# Tuning an antibody interface against a DUF771 protein

The target is a DUF771 domain-containing protein from Mammaliicoccus sciuri: MSQTIQATINIPPDYVLIKKVEHKQLVERQAIAMTMKEVCEEFQRDRTWVKKNVMDKPYFRRKIEKFSQFPEGKNGQYRFHRRKMLKFMDEYYEEIIERSEEN

The starting binder is an antibody Fv: VH: EVQLVQSGAEVKKPGASVKVSCKASGYNFTYGYIHWVRQAPGQGLEWIGYIKPSNGETTYRRKFQGRVTMTADTSTSTVYMELSSLRSEDTAVYYCARAYNPSAPLEYWGQGTLVTVSS VL: DVQVTQSPSSLSASVGDRVTITCRSSQSVISEDGHNNLSWYLHKPGKAPQLLIYEGAYRASGVPDRFSGSGSGTDFTLTISSLQPEDFATYYCQQSLYLPQTFGQGTKVEIK

Computed backbone of the complex, before any changes:
Amino acid sequence: MSQTIQATINIPPDYVLIKKVEHKQLVERQAIAMTMKEVCEEFQRDRTWVKKNVMDKPYFRRKIEKFSQFPEGKNGQYRFHRRKMLKFMDEYYEEIIERSEEN
Amino acid sequence: EVQLVQSGAEVKKPGASVKVSCKASGYNFTYGYIHWVRQAPGQGLEWIGYIKPSNGETTYRRKFQGRVTMTADTSTSTVYMELSSLRSEDTAVYYCARAYNPSAPLEYWGQGTLVTVSS
Amino acid sequence: DVQVTQSPSSLSASVGDRVTITCRSSQSVISEDGHNNLSWYLHKPGKAPQLLIYEGAYRASGVPDRFSGSGSGTDFTLTISSLQPEDFATYYCQQSLYLPQTFGQGTKVEIK
Repeated sequence: MSQTIQATINIPPDYVLIKKVEHKQLVERQAIAMTMKEVCEEFQRDRTWVKKNVMDKPYFRRKIEKFSQFPEGKNGQYRFHRRKMLKFMDEYYEEIIERSEEN
Repeated sequence: EVQLVQSGAEVKKPGASVKVSCKASGYNFTYGYIHWVRQAPGQGLEWIGYIKPSNGETTYRRKFQGRVTMTADTSTSTVYMELSSLRSEDTAVYYCARAYNPSAPLEYWGQGTLVTVSS
Repeated sequence: DVQVTQSPSSLSASVGDRVTITCRSSQSVISEDGHNNLSWYLHKPGKAPQLLIYEGAYRASGVPDRFSGSGSGTDFTLTISSLQPEDFATYYCQQSLYLPQTFGQGTKVEIK
């Protein structure tokens, strides 16, 4: 014999209640490859700024190209290993900002 | 331009403490790391440790663990290195140096602070 | 600790000479991203050390072309192609990948 009880549980304003399946799908949607658009979103800077201050700087390029594909010619695209690119951005963010302001 | 200006020479007796300052300018003090390196007379360069000024995190070479304390004051853009229980073999020129991250080269150096420990 | 050994400990040379200094690390200094964590410094008495070469091969800003670095992993070389009067100094290599960070014992370059 079982009985049902009713209870009210408050969800803090900073949290959402989601199904376990939905949480798993969100985590699994992140692709292994990262695009230039996503890099720009992480820096909160436009493509021109990121290209000038990161991708076209030899110092930063030689670190990034170890785990990425740089475009060949006019129609090529950047592709980065996501985890390694996020680690690179975390480690070098301050240096990138500082060097971008040295001009 | 990035500059690191250190406090002046000190003469101390064995068992005392010394606190050397390193004032930074020309960059965002909360970016990067400040390392300390020393050179005893007739010896090579010896790494002591580093501090991240933004959050106060420190890493010390094991032989100095327990005797060295590094602190940062962001309001004055100054890092301090205090070395306690001084011995004669601690006589050296002490340098602060700045790197963008822990494994990066030491690109900017202070002028050095001579600490002499004698009886 | 990672041992960093320089050779020679000292040398005598004349202005215009080609000078070669070697640095050997007891462990590879290549990090996961594939770059070498090996730097070279110039040090004169009474002055701060000056960065010459970083990542084994790249000149720091303002360093003359006569300085070059080569090598990878455990074995590195600093070359001064034509020694100048201001190059008489002590040179140090440094590995920065492993804690504690370690310097070579130094190579004193003296006037002949």

The site is almost entirely helical. The target's R62, K63, K66, R83, K84 and K87 supply positive charge, while E91, E94, E95, E98, E101 and E102 form an acidic stretch. Among them sit the aromatic residues Y59, F67, F88 and Y92.

Binder residues are labelled VH or VL, and unlabelled residues belong to the target. Numbering is sequential along each chain and follows no antibody scheme. All structures and binding changes are a prediction model's estimates, not measurements. Each candidate is compared with the baseline, the best design up to that point.

## VL H35V

VL H35V is predicted to bind more weakly than the starting design. The CDR-L1 histidine only grazes K63 and Y92, and the model cannot place the valine variant reliably. Such faint contacts do not explain the drop.

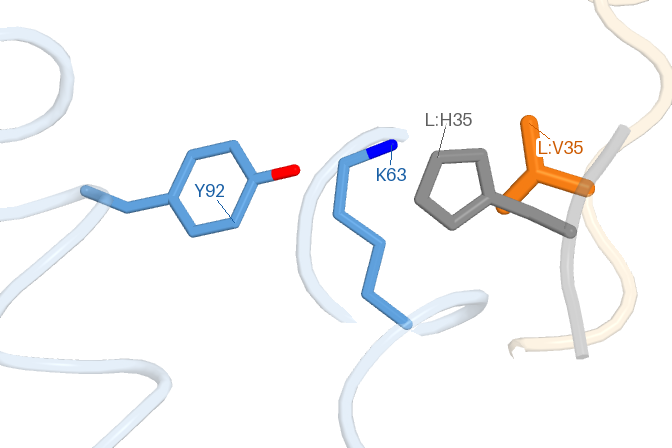
VL H35V near K63 and Y92, with the old side chain gray, the new one orange and target residues blue. Here and below, any dashes link polar atoms that lie close in one sampled model; the discussion ignores those that don't recur across predictions.

## VH Y31L/VL E55D

The pair VH Y31L/VL E55D comes out behind in the prediction. In the baseline, VH Y31 in CDR-H1 rests against E94 and I97, while VL E55 in CDR-L2 forms salt bridges with R62 and K63. Leucine gives up the aromatic ring and aspartate shortens the acid's reach. Either could be responsible, and the candidate has no dependable pose.

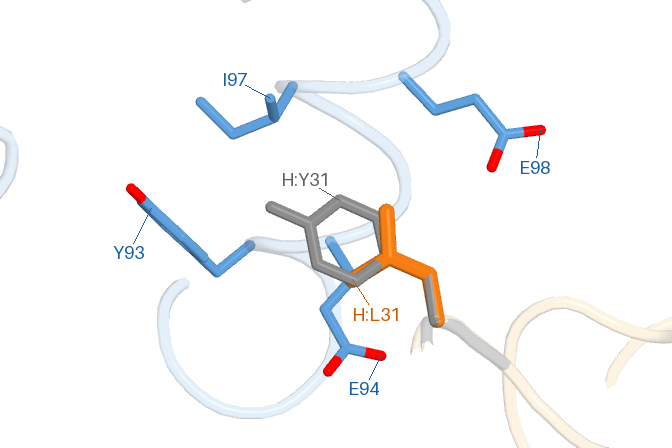
VH Y31L overlaid on the baseline pose, with Y93, E94, I97 and E98.

## VL Y58E

Predicted binding is reduced with VL Y58E. This CDR-L2 tyrosine lies against R62. Glutamate could in principle pair with that arginine, but no convincing complex emerges. The ring's broad surface may suit R62 better than another acid does, particularly since VL E55 already provides a countercharge.

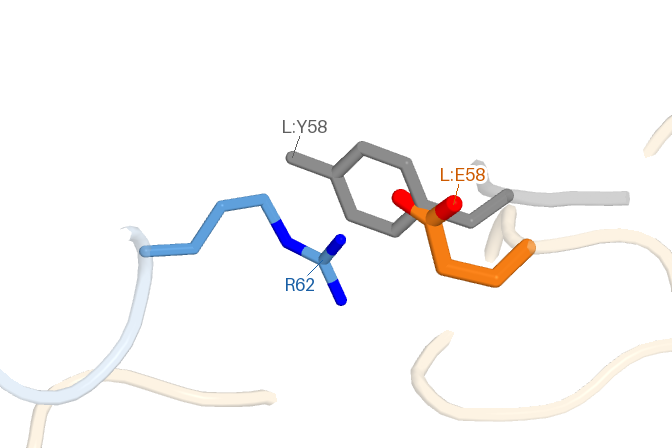
VL Y58E beside the target's R62.

## VH Y100R

VH Y100R is predicted to bind more tightly and becomes the baseline. The CDR-H3 tyrosine packs against E95, E98 and R99 and hydrogen bonds to E98. Arginine keeps the packing with E95 and R99 and forms salt bridges to E98 and E102, which apparently outweigh the repulsion from nearby R99.

VH Y31 also changes partners, leaving I97 to lie against E98 and E101, with a hydrogen bond to the latter.

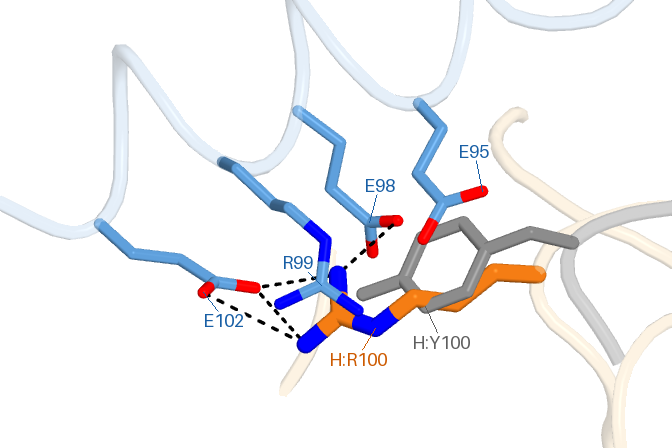
VH Y100R among E95, E98, R99 and E102.

## VL G34F

With VL G34F, predicted binding is essentially unchanged, so the baseline keeps its glycine. That CDR-L1 residue hardly reaches K66, whereas phenylalanine packs against it and makes a backbone hydrogen bond to it. The added contact brings no clear benefit, for reasons the contacts alone do not reveal.

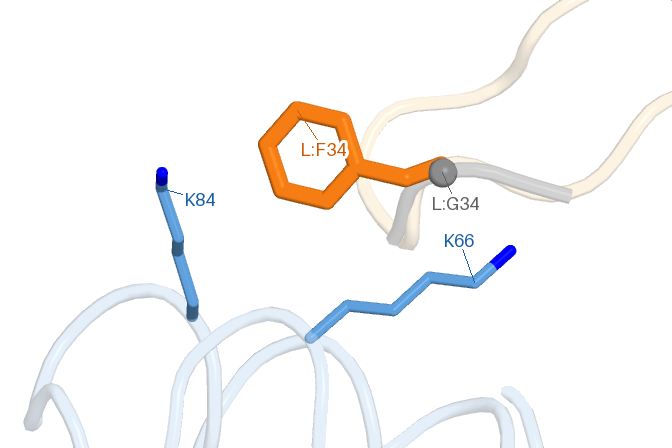
VL G34F with K66 and K84.

## VH R100N

VH R100N scores far below the baseline. Asparagine is short and neutral, so it cannot reproduce the arginine's salt bridges to E98 and E102, and the modelled complex becomes uncertain. The order at this position, arginine above tyrosine and far above asparagine, suggests that both reach and positive charge are useful.

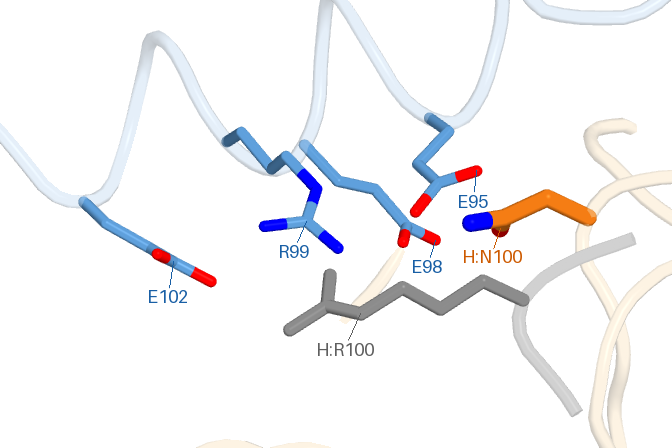
VH R100N with E95, E98, R99 and E102.

## VH G32E

The VH G32E candidate is predicted to bind much more weakly. This CDR-H1 glycine hydrogen bonds to E94 through its backbone. Glutamate adds bulk and negative charge close to the acidic stretch, so crowding and repulsion are both plausible, although there is no trustworthy pose to confirm either.

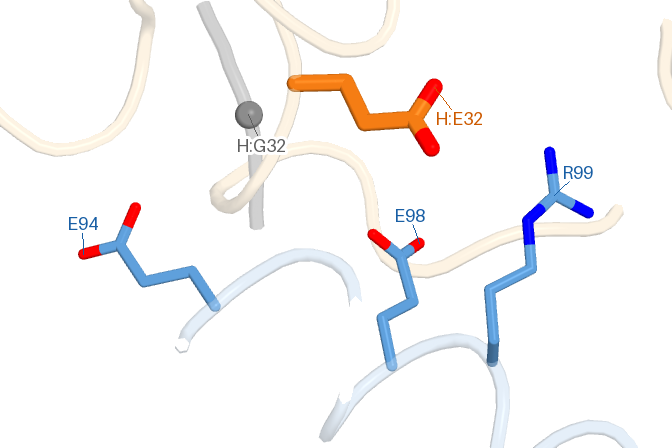
VH G32E near E94, E98 and R99.

## VL E55Y

VL E55Y is far inferior by the score. It removes the carboxylate that pairs with R62 and K63, and the model no longer settles on a binding mode. A large neutral ring seems a poor replacement for an acid facing these basic residues.

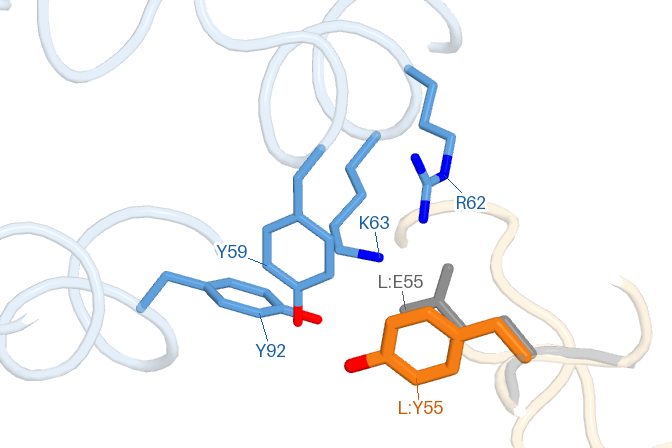
VL E55Y overlaid on the baseline pose, with Y59, R62, K63 and Y92.

## VH N101R

Predicted binding is greatly improved by VH N101R, which joins VH Y100R in the baseline. The CDR-H3 asparagine offers just a hydrogen bond to E95. Arginine forms salt bridges with E91 and E95, packs against Y92 and E95, and hydrogen bonds to Y59.

Its length and charged tip probably account for the gain. The neighbouring VH arginines now engage successive turns of the acidic helix, from E91 to E102.

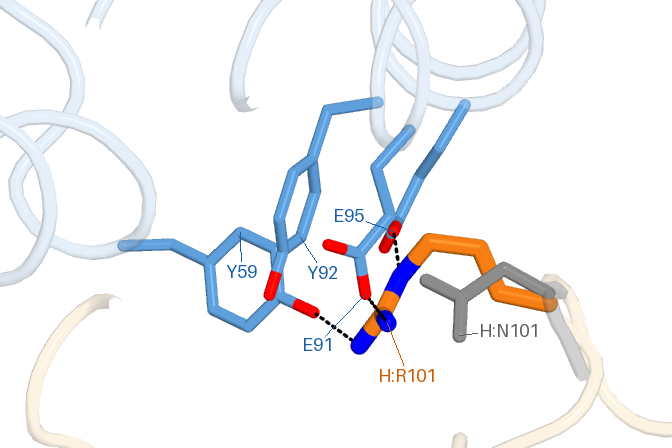
VH N101R among Y59, E91, Y92 and E95.

## VH R98Q

VH R98Q falls far behind in the prediction. The arginine, at the base of CDR-H3, forms a salt bridge with the target's E98. Glutamine can donate hydrogen bonds but carries no charge, and its variant cannot be placed with confidence. The charge pair appears to matter even though VH R100 also reaches E98.

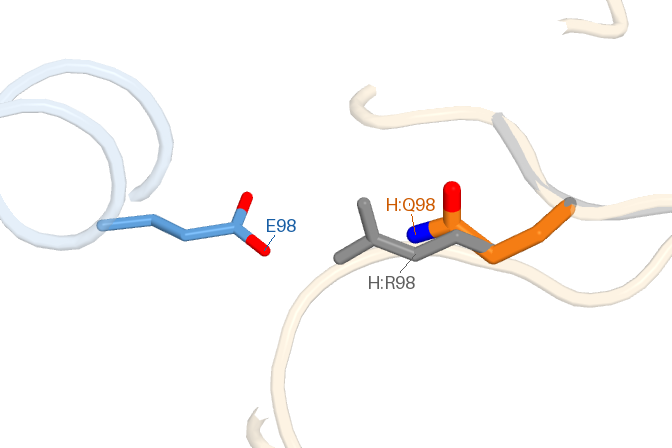
VH R98Q overlaid on the baseline pose, beside the target's E98.

## VH R101W/VL E55Q

Together, VH R101W/VL E55Q score far below the baseline. Tryptophan removes the positive charge facing E91 and E95, and glutamine removes the negative charge facing R62 and K63. The resulting pose is unreliable. Lost charge pairing is a likely cause, but the damage cannot be divided between the substitutions.

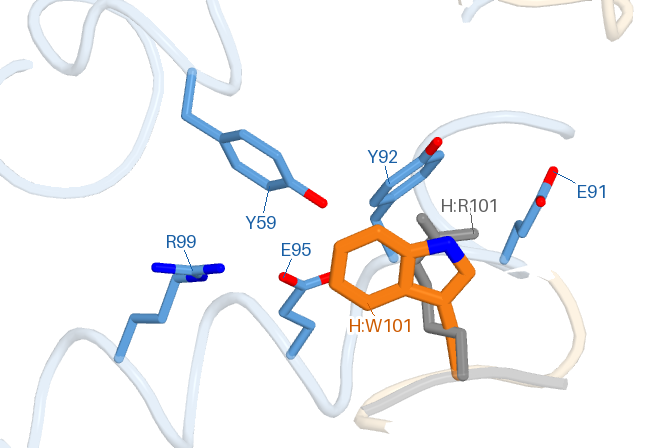
VH R101W overlaid on the baseline pose, with Y59, E91, Y92, E95 and R99.

## VL D33I/H35V

VL D33I/H35V comes out ahead in the prediction, and both substitutions enter the baseline. VL D33 in CDR-L1 hydrogen bonds to Y92 but sits near the like charge of E91. Isoleucine removes that conflict and nestles against F67, K84, K87, F88 and Y92, whose rings and lysine stems offer a nonpolar surface. VL V35 packs against K63, which the histidine only brushed.

Around them, VH R101 moves its hydrogen bond from Y59 to Y92, VH S103 gains one to E91, and VL Y54 gains one to R62. VL E32 loses its packing and salt bridge with K87.

Since VL H35V alone scores below the starting design, the isoleucine is a tempting explanation. However, it is never tested alone, and the valine may behave differently in this background, so the credit stays with the pair.

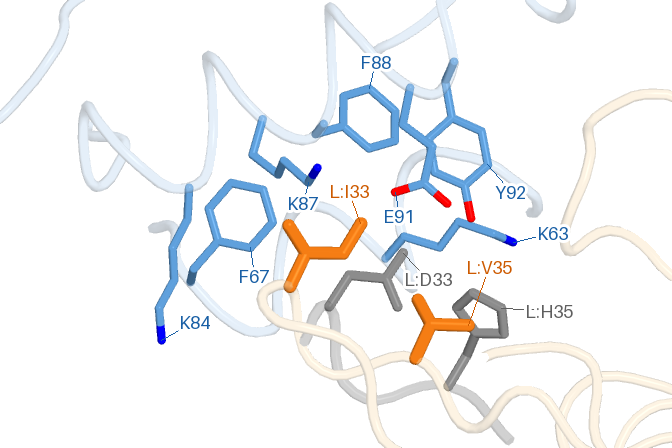
VL D33I/H35V with K63, F67, K84, K87, F88, E91 and Y92.

## VH R101I/VL I33M

Predicted binding is sharply reduced for VH R101I/VL I33M. VH I101 still touches Y92, but the arginine's hydrogen bond to it and the salt bridges to E91 and E95 are gone. VL M33 keeps the packing with F67, K84, K87 and F88 while losing Y92. The hydrogen bonds from VH S103 and VL Y54 also disappear, though VL E32 regains contact with K87. The missing charge looks like the larger change, but neither substitution is isolated.

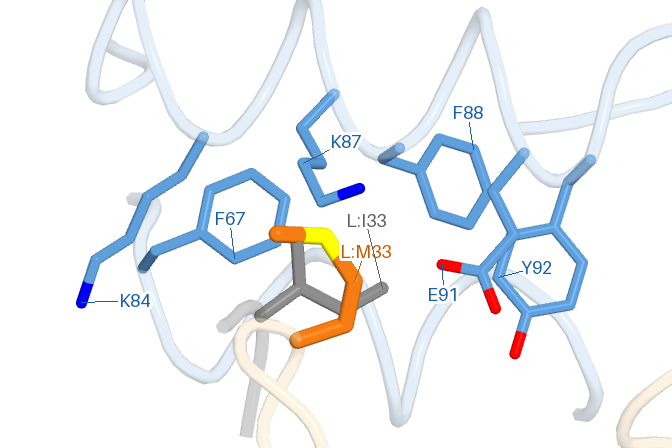
VL I33M with F67, K84, K87, F88, E91 and Y92.

## VH R98H/R101M

VH R98H/R101M is predicted to bind far more weakly. VH H98 loses the salt bridge to E98 and finds no lasting contact. VH M101 lies against E91 and Y92 but makes none of the arginine's polar interactions. VH R100 picks up a salt bridge to E95, while VH Y31 loses its packing with E101 and VH S103 its hydrogen bond to E91. Packing alone does not seem to make up for the lost CDR-H3 charges.

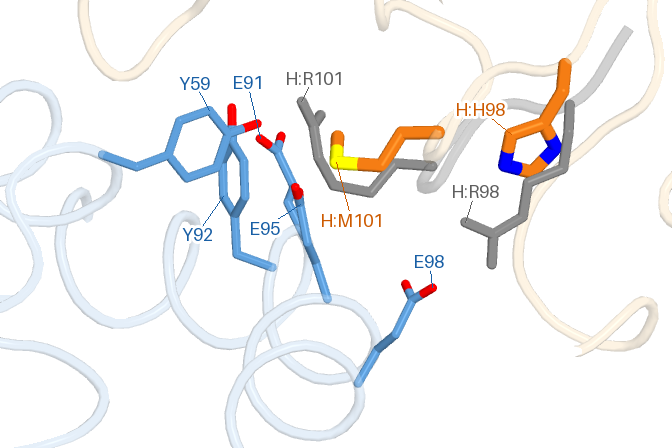
VH R98H/R101M with Y59, E91, Y92, E95 and E98.

## VH Y31H/R101S

By the score, VH Y31H/R101S is greatly inferior. The baseline's VH Y31 spreads across E94, I97, E98 and E101 and hydrogen bonds to E101, whereas histidine retains only the packing with E98. VH S101 scarcely reaches E91 and E95, and the hydrogen bond from VH S103 to E91 is lost. Both smaller side chains cover less of the helix, and both may contribute to the drop.

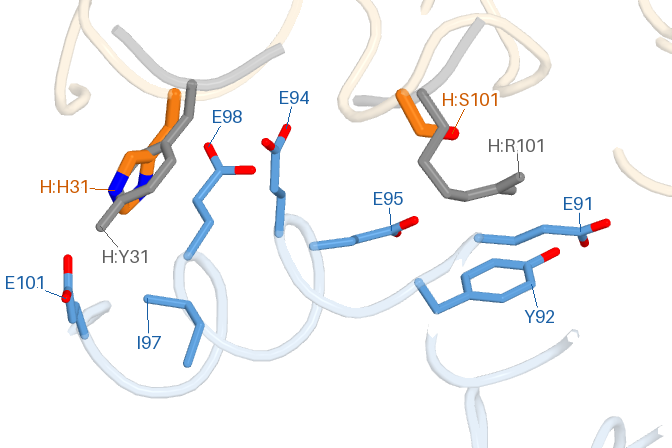
VH Y31H/R101S with E91, Y92, E94, E95, I97, E98 and E101.

## VH Y100R/N101R with VL D33I/H35V

The best design of the series carries VH Y100R/N101R and VL D33I/H35V. It is predicted to bind far more tightly than the starting design, and its interface is modelled with confidence.

Its sequence is: VH: EVQLVQSGAEVKKPGASVKVSCKASGYNFTYGYIHWVRQAPGQGLEWIGYIKPSNGETTYRRKFQGRVTMTADTSTSTVYMELSSLRSEDTAVYYCARARRPSAPLEYWGQGTLVTVSS VL: DVQVTQSPSSLSASVGDRVTITCRSSQSVISEIGVNNLSWYLHKPGKAPQLLIYEGAYRASGVPDRFSGSGSGTDFTLTISSLQPEDFATYYCQQSLYLPQTFGQGTKVEIK

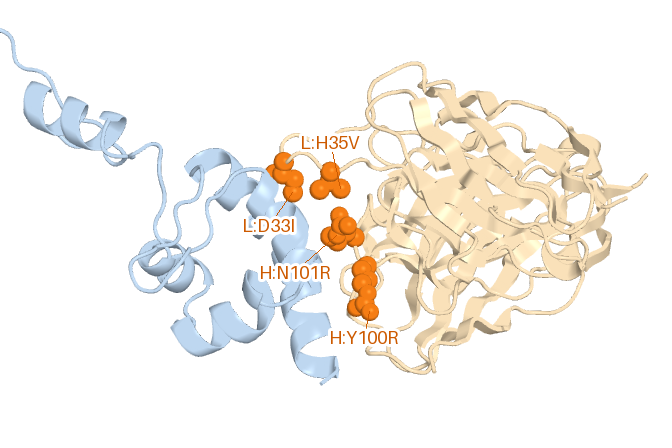
The whole complex, with the target pale blue, the binder pale orange and the side chains of VH Y100R/N101R and VL D33I/H35V as orange spheres.

## What this target wants from a binder

Along the acidic helix, the predictions favor long, positively charged side chains. VH R98 pairs with E98, VH R100 with E98 and E102, VH R101 with E91 and E95, and VH K52 with E94. Tyrosine at VH 31 and serine at VH 103 add hydrogen bonds, and glycine is strongly preferred to glutamate at VH 32.

On the basic and aromatic side, they favor a mix of charge and packing. VL E55 pairs with K63 and VL E32 with R83, while VL Y54 and VL Y58 cover Y59 and R62. Isoleucine at VL 33 suits the patch around F67, F88 and Y92, in company with valine at VL 35.

The changes to avoid are replacing the CDR-H3 arginines with neutral residues, giving up the glutamate at VL 55, and placing an acid at VH 32 or VL 58. Extra bulk at VL 34 earns nothing in the prediction. Overall, the model prefers a binder that matches the target's charges while keeping nonpolar side chains against its aromatic patch.